The binder covers an acidic surface of a bacterial DUF4178 domain-containing protein, where several strands, their neighboring loops and a short helical stretch mix carboxylates with nonpolar and aromatic side chains. All structures and effects here are computed, derived by comparing predicted interfaces, and none is measured.

Target sequence: MWNPFKKKDQEEALDPLSDLTLSGLKKGYYVDFDLKTWEVMAHNRYDYNGDWTDEWELTSANEVRYLELEVDDDETWVLYRRISLSDIQEDVRAAILEEDDPPNKVTFDGTAYEAESSDAGYFHRNGGETQDGVGKEFVNWTYFDETERLVLVVEQWGEDEFAATAGEFVQTYMFSNILPGS

Starting sequence of the 94-residue minibinder: DDDDDDDEIEEELREEFLEIAKEFAELVKDASEGGDEEELERRAEKLKEKLKRFREKIKKNGGSDPLRESFFILAFRFRQLRRRLKRQERKRKQ

Backbone model:
């Protein structure tokens, strides 16, 4: 028995599940993306000296993704996966240690990237749940490809601890069926 | 080959590192107190060159494990400071 006016005209209390949004993801939630169901394993935060960004760790079978949200005037969403520094053509680790910056241009997976910015701050695993603690210090360098649809990030997490991620800009409509976990 | 020469080289490296560390600590302090941004950046650039030269000395002469670890920690903290200063400058110019 379908009523097209039912939900728009009723002031009955909204079901909290019907208002679930991507920015409202929490550990234990599920979300569909790319024909897969992903479980949220953590809600992390990056503190850029008072400017915060959110990160959700998503898992599906053996795949891990990092969904990041930066809120400025608008919401900017990027979906990352971890890569090896050795997958980047240039030796970015050596450049950082010797010259204090990686090369201005790098190549990953046949795509050329150009340096966009660098920054530093503190990472808070599960920082979306608690605000205690100092966080883990980091420096990062962000690159865009020519189309500015692809992102590459090189990260330093200690005197000799480096990591990298590759990502792409995404939109909230690409995610669906957000469900709270048990 | 000469143990005495190696000890003197290590001691000279340690003395140079301590001067660099002192300069870094003064830069951190002055940055926290809101110093002149142009002067802070000039001092940071000068310190970057000192760190680069010191890294070359460690590569050539080896340096002890504790000294190398201390240097890489300081270099990482310096990279953080520079990015924080750059971020503050960007926000003020908005």
């Amino acid at each position: 028995m379908w009523n097209p006016f039912k939900k728009k005209d009723q002031e009955e209390a909204l079901d909290p599940l019907s208002d679930l949004t991507l920015s409202g993801l929490k550990k234990g939630y599920y979300v569909d993306f790319d024909l897969k169901t992903w479980e949220v394993m953590a809600h992390n935060r990056y503190d850029y000296n008072g400017d915060w960004t959110d990160e959700w760790e998503l898992t599906s079978a053996n795949e891990v993704r990092y969904l990041e949200l930066e809120v400025d005037d608008d919401e900017t969403w990027v979906l990352y996966r971890r890569i090896s520094l050795s997958d980047i053509q240039e030796d970015v680790r050596a450049a950082i240690l010797e010259e204090d910056d990686p090369p201005n241009k790098v190549t990953f997976d046949g795509t050329a990237y150009e340096a966009e910015s660098s920054d530093a701050g503190y990472f808070h695993r599960n920082g979306g749940e608690t605000q205690d603690g100092v966080g883990k210090e980091f420096v990062n360098w962000t690159y865009f490809d020519e189309t500015e649809r692809l992102v590459l990030v090189v990260e330093q997490w200690g005197e000799d601890e480096f990591a990298a991620t590759a990502g792409e800009f995404v939109q909230t409509y690409m995610f669906s069926n957000i469900l709270p976990g048990s | 080959d000469d143990d005495d020469d190696d000890d003197e080289i290590e001691e000279e490296l340690r003395e140079e590192f301590l001067e660099i560390a002192k300069e870094f600590a003064e830069l951190v302090k002055d940055a926290s107190e809101g110093g002149d941004e142009e002067e802070l950046e000039r001092r940071a650039e000068k310190l970057k060159e000192k760190l680069k030269r010191f890294r070359e000395k460690i590569k050539k002469n080896g340096g002890s494990d504790p000294l190398r670890e201390s240097f890489f920690i300081l270099a990482f903290r310096f990279r953080q400071l520079r990015r924080r200063l750059k971020r503050q400058e960007r926000k003020r110019k908005q």

The binder lays helix 3 across the target's strands, while helix 2 reaches target residues L97 to E99. Each step tests a swap against the baseline, the best design so far, which is initially the starting sequence.

The first swap is R84E in helix 3, where the arginine packs against target N49 and Y122 and hydrogen-bonds to Y122. The variant's predicted affinity for the target decreases, and the baseline stands. The glutamate packs against N49 and hydrogen-bonds to it but leaves Y122, and binder Q80 loses its hydrogen bond to the backbone of target G121. These losses, together with added negative charge near an acidic surface, probably account for the decline.

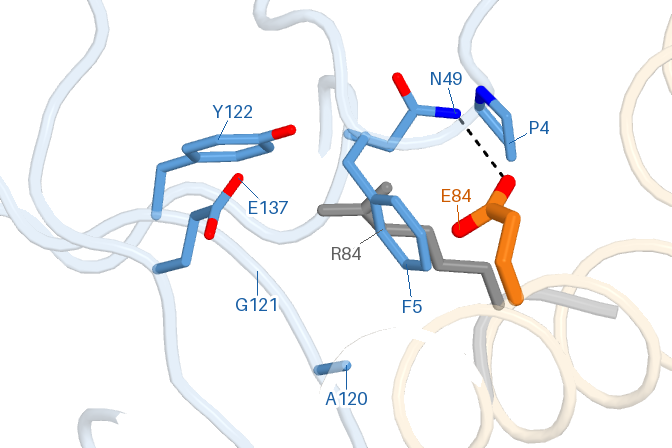
R84E near target N49, G121 and Y122, with the old side chain in gray, the new one in orange and target residues in blue. Dashes in these pictures mark polar contacts in a single prediction; the description keeps to bonds found in a majority of the models.

F76H replaces a helix 3 phenylalanine that rests on two target strands, at E137 to V139 and Q156 to G158. As far as predicted binding goes, the swap is highly detrimental, and it is dropped. The variant has no reliable bound arrangement, so its contacts cannot be read. A smaller, more polar ring may cover this patch poorly.

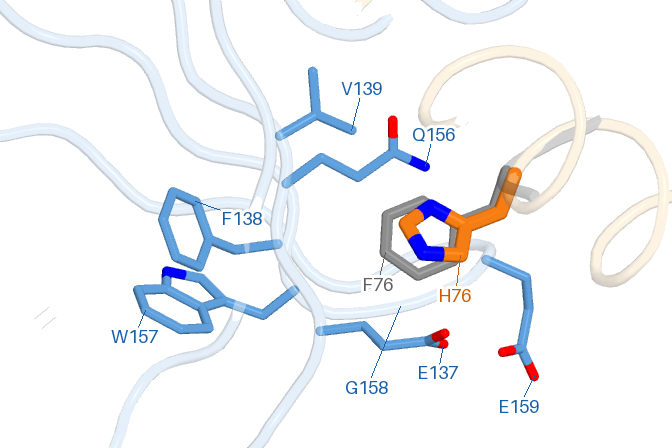
F76H, overlaid on the baseline pose, with target E137 to V139 and Q156 to E159.

Q80F lies one turn further along, where the glutamine packs against target A120, E137 and V139 and hydrogen-bonds to the backbone of G121 and F138. The comparison flags a predicted affinity gain, and Q80F enters the baseline. The phenylalanine gives up the hydrogen bonds, keeps the packing and extends it to G121 and Y122. Binder R84 stops packing on Y122 and gains a hydrogen bond to target N49. Covering these small and nonpolar residues with a flat ring appears to be worth more than the glutamine's polar contacts.

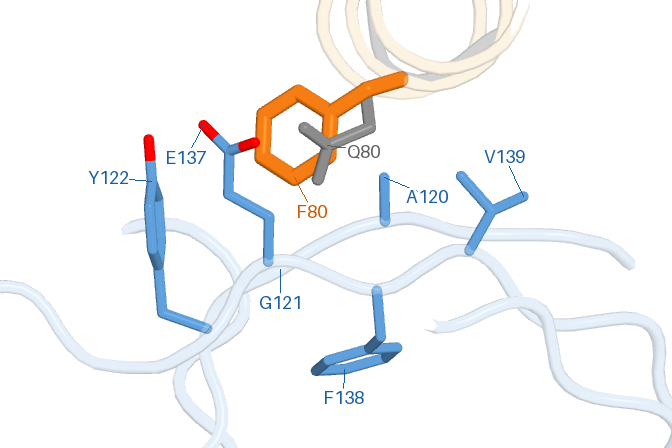
Q80F with target A120 to Y122 and E137 to V139.

F76M puts methionine in place of the ring lying over target V139 and Q156 to G158. The computed result for binding is a large loss relative to the baseline, which is retained. The model cannot place this variant on the target with confidence. Methionine is nonpolar but narrow and flexible, which suggests that hydrophobicity alone is insufficient here.

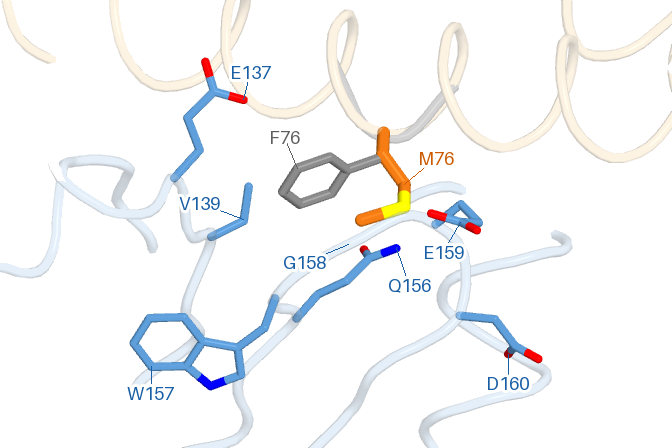
F76M, overlaid on the baseline pose, with target E137, V139 and Q156 to D160.

F72Y adds a hydroxyl to a helix 3 ring that contacts target L97 and E159. In this model, the swap appears to leave the binder no better or worse at binding, and F72 stays. The tyrosine touches the same residues without forming a hydrogen bond, so the hydroxyl seems to be tolerated but unused.

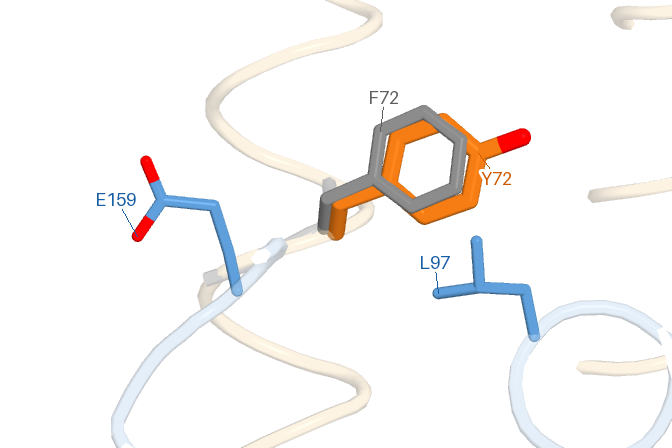
F72Y with target L97 and E159.

Q88N shortens a glutamine late in helix 3 that only grazes target N49. The variant's predicted affinity is maintained, and the baseline is unchanged. The asparagine does form a hydrogen bond to N49, but such a bond at the rim probably offers little over hydrogen bonding to water.

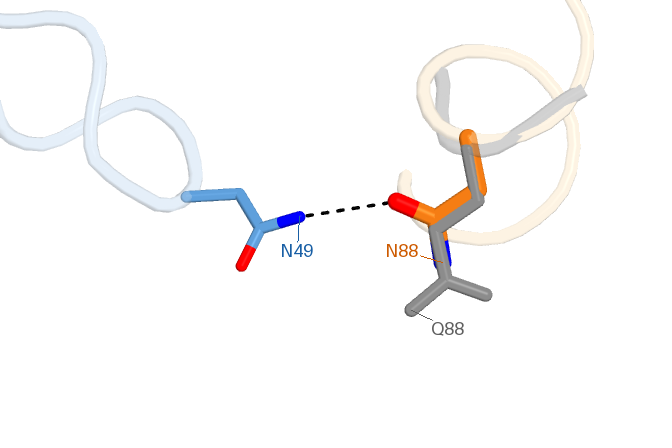
Q88N with target N49.

F76R places a positive charge where the phenylalanine contacts target E137, V139 and Q156 to G158. For modelled binding, the swap is strongly detrimental and is discarded. No dependable complex emerges. Although target carboxylates lie nearby, a long, charged side chain is presumably a poor substitute for the ring's broad nonpolar face.

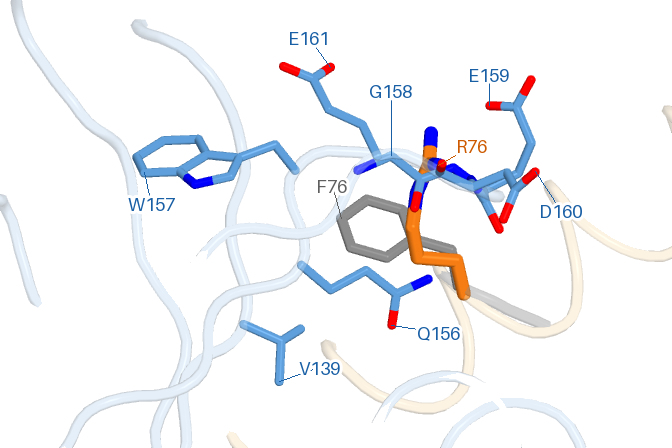
F76R, overlaid on the baseline pose, with target V139 and Q156 to E161.

F80Y adds a hydroxyl to the ring that covers target A120 to Y122, E137 and V139. This step flags a predicted affinity loss, so F80 remains. The tyrosine hydrogen-bonds to the G121 backbone and touches F138 but loses Y122, while binder R79 gains a hydrogen bond to target Q156. The contacts do not clearly explain the loss. The hydroxyl may shift the ring, or cost more to remove from water than its bond repays.

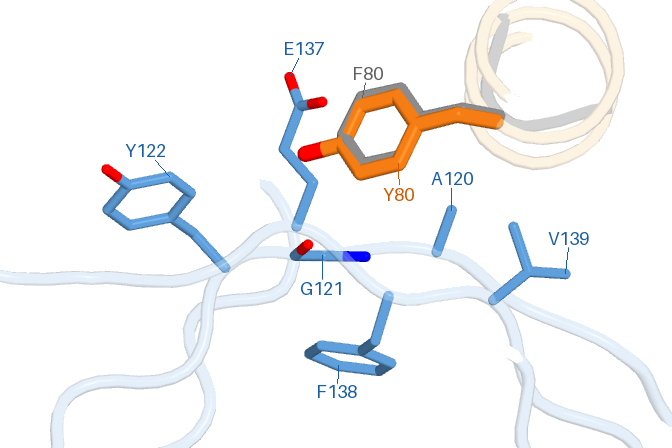
F80Y with target A120 to Y122 and E137 to V139.

R83L removes a well-connected helix 3 arginine. It forms salt bridges with target D100 and D101, hydrogen-bonds to S118 and the D100 backbone, and packs against S118 to A120 and W141. The predicted result for binding is a gain over the baseline, and R83L is carried forward alongside Q80F. The leucine loses the polar contacts and A120 but packs against S118, D119, V139 and W141. Binder K48 and F78 now reach target D100, and binder F76 trades target F138 for E159. A compact nonpolar side chain probably suits the V139 and W141 surface better than a charge that must shed water, and it may let the binder settle differently.

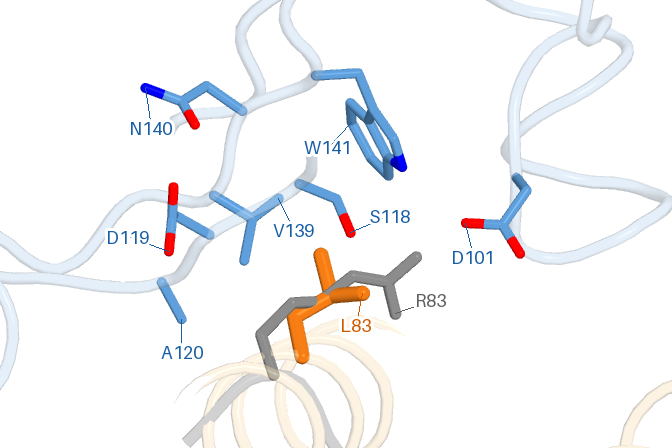
R83L with target D101, S118 to A120 and V139 to W141.

K59Q neutralizes a helix 2 lysine that makes only glancing contact with target E98. The modelled binder appears neither better nor worse at binding, and K59 is kept. The glutamine has no persistent partner on the target, consistent with a peripheral position that contributes little.

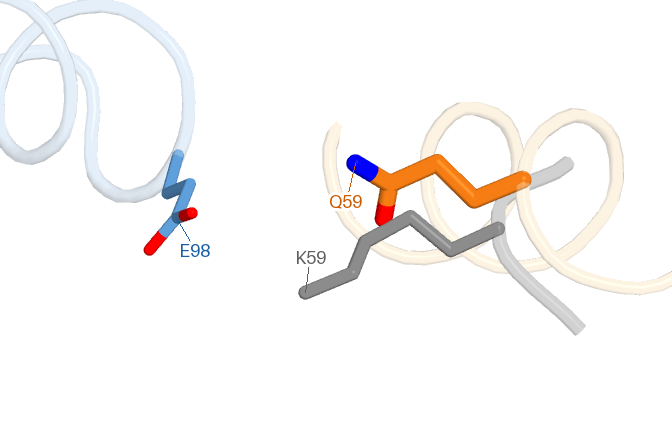
K59Q with target E98.

F72Y is next tested on the baseline containing L83, where the phenylalanine still lies against target L97 and E159. Predicted affinity is maintained, and the swap is not adopted. The tyrosine again keeps the same partners, so the two rings appear interchangeable in either background.

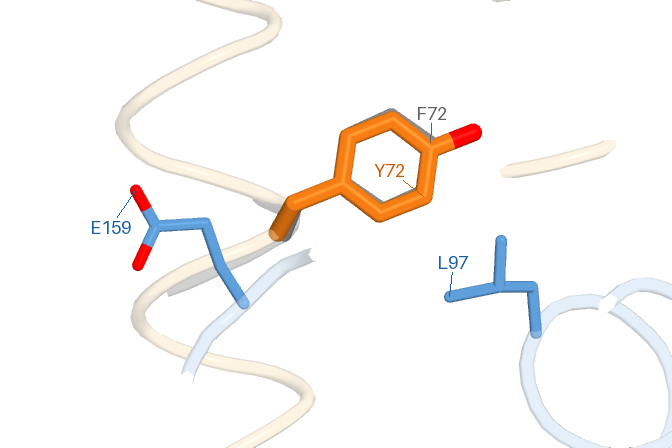
F72Y in the L83 background, with target L97 and E159.

F76Y adds a hydroxyl to the ring that now contacts target E137, V139 and Q156 to E159. As far as computed binding goes, the swap is neutral, and F76 stays. The tyrosine loses E137 and W157, keeps the other partners and hydrogen-bonds to the Q156 backbone. Set against histidine, methionine and arginine, all tested on earlier baselines, this suggests that the site needs a six-membered aromatic ring and can accommodate a hydroxyl.

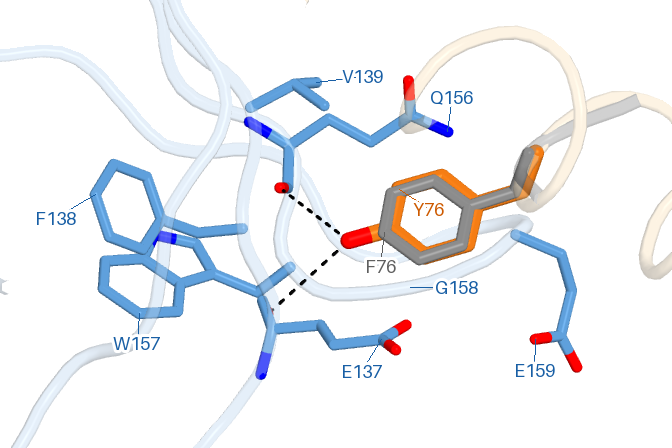
F76Y with target E137 to V139 and Q156 to E159.

L83W enlarges the side chain that sits against target S118, D119, V139 and W141. The comparison flags a large predicted affinity loss, and L83 is retained. The tryptophan picks up A120 but loses W141. Binder F76 moves from target E159 to F138, and binder R79 gains target V139. In helix 2, K52 loses its salt bridge to target E99 and R55 its packing on target L97. The indole is probably too bulky for this site and displaces the binder enough to loosen distant contacts.

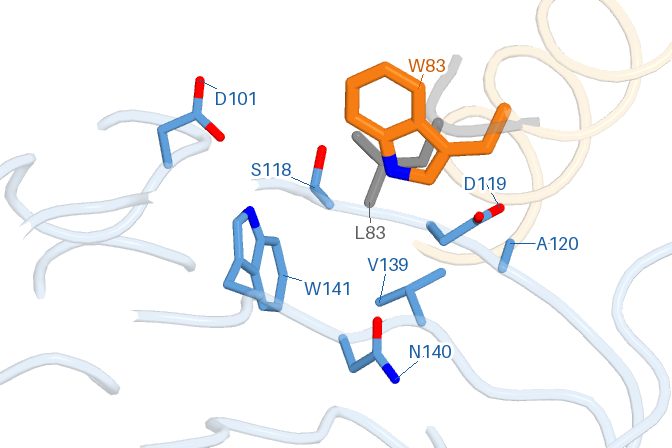
L83W with target D101, S118 to A120 and V139 to W141.

R79Y replaces a helix 3 arginine that packs against target I96, D100 and W141, forms a salt bridge with D100, and hydrogen-bonds to Q156 and the I96 backbone. The computed result for binding is a large loss relative to the baseline, which stands. The prediction yields no trustworthy placement of the variant. Tyrosine lacks the charge and multiple hydrogen-bond donors that probably let arginine link these residues.

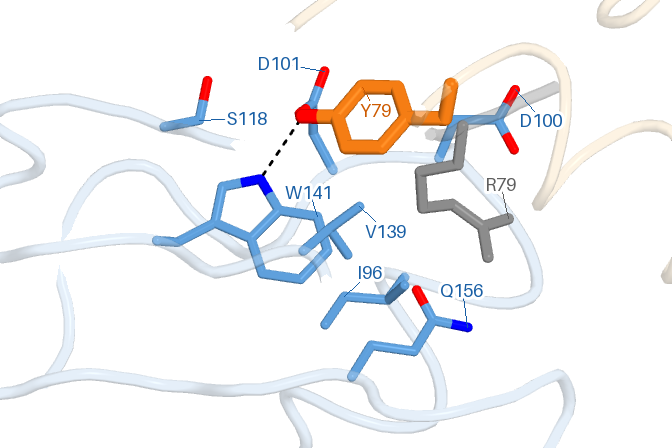
R79Y, overlaid on the baseline pose, with target I96, D100, W141 and Q156.

R77Q removes the helix 3 charge that pairs with target E137. In this model, the binder appears no better or worse at binding, and R77 is kept. The glutamine makes no lasting target contact, so the salt bridge seems dispensable, perhaps because it is exposed to water.

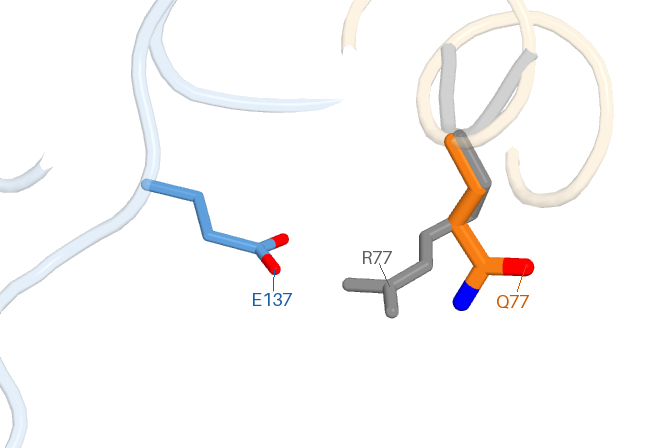
R77Q with target E137.

R77H substitutes an imidazole for the same partner of target E137. The variant's predicted affinity is maintained, and the baseline is unchanged. The histidine hydrogen-bonds to E137, while binder F78 loses contact with target D100 and binder F80 with target F138. As with glutamine, the result suggests that little depends on a charge here.

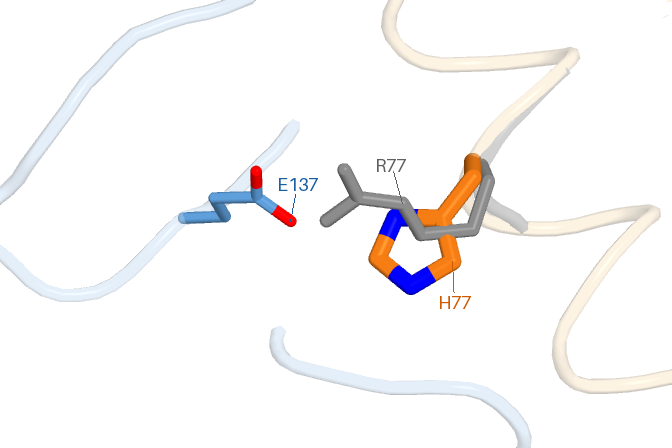
R77H with target E137.

R79H shortens the side chain that connects target I96, D100, W141 and Q156. For predicted binding, the swap is severely detrimental, and R79 stays. The histidine hydrogen-bonds to D100 and Q156 and packs against D100, but it loses the salt bridge and no longer reaches I96 or W141. Binder R55 gains a salt bridge to D100 as binder R82 loses one, and binder F78 and F80 lose contact with target D100 and F138, respectively. Together with R79Y, this suggests that the site depends on arginine's combination of reach, charge and hydrogen bonding.

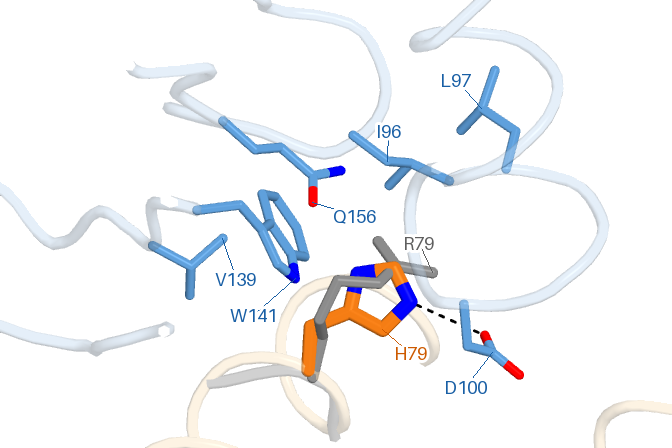
R79H with target I96, D100, W141 and Q156.

The best design overall is Q80F+R83L. It has a confidently modelled interface and is predicted to bind far better than the starting design.

Final sequence: DDDDDDDEIEEELREEFLEIAKEFAELVKDASEGGDEEELERRAEKLKEKLKRFREKIKKNGGSDPLRESFFILAFRFRFLRLRLKRQERKRKQ

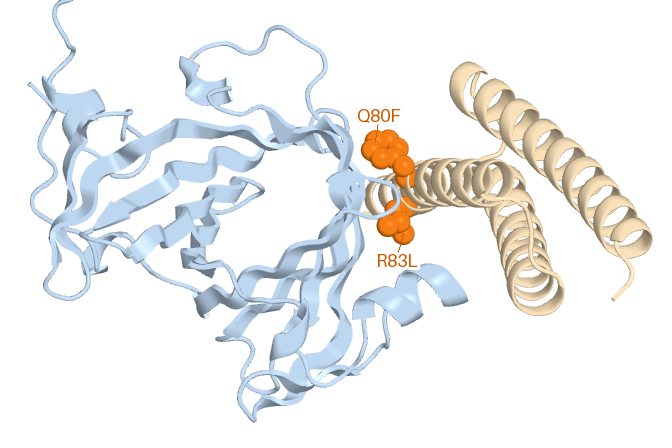
The final complex, with the target in pale blue, the binder in pale orange and the side chains that differ from the start as orange spheres.

The predictions favor a nonpolar core on binder helix 3, gathered around target V139 and bordered by basic residues. Binder position 76 needs phenylalanine or tyrosine over target Q156 to G158, position 80 does best with phenylalanine over target A120 to Y122, and position 83 does best with leucine against target V139 and W141. Position 79 favors arginine, which ties together target I96, D100, W141 and Q156, and position 84 prefers arginine to glutamate. Binder K52, R55, R82, R87, R90 and K91 also pair with target carboxylates, although no swap tests their contribution. Positions 59, 72, 77 and 88 tolerate the swaps tried without predicted benefit.

The predictions argue against histidine, methionine or arginine at 76, tyrosine or histidine at 79, tyrosine at 80, tryptophan at 83 and glutamate at 84. Despite the target's acidity, the modelled gains come from replacing polar side chains in the core with nonpolar ones that fit, even at the cost of hydrogen bonds and salt bridges.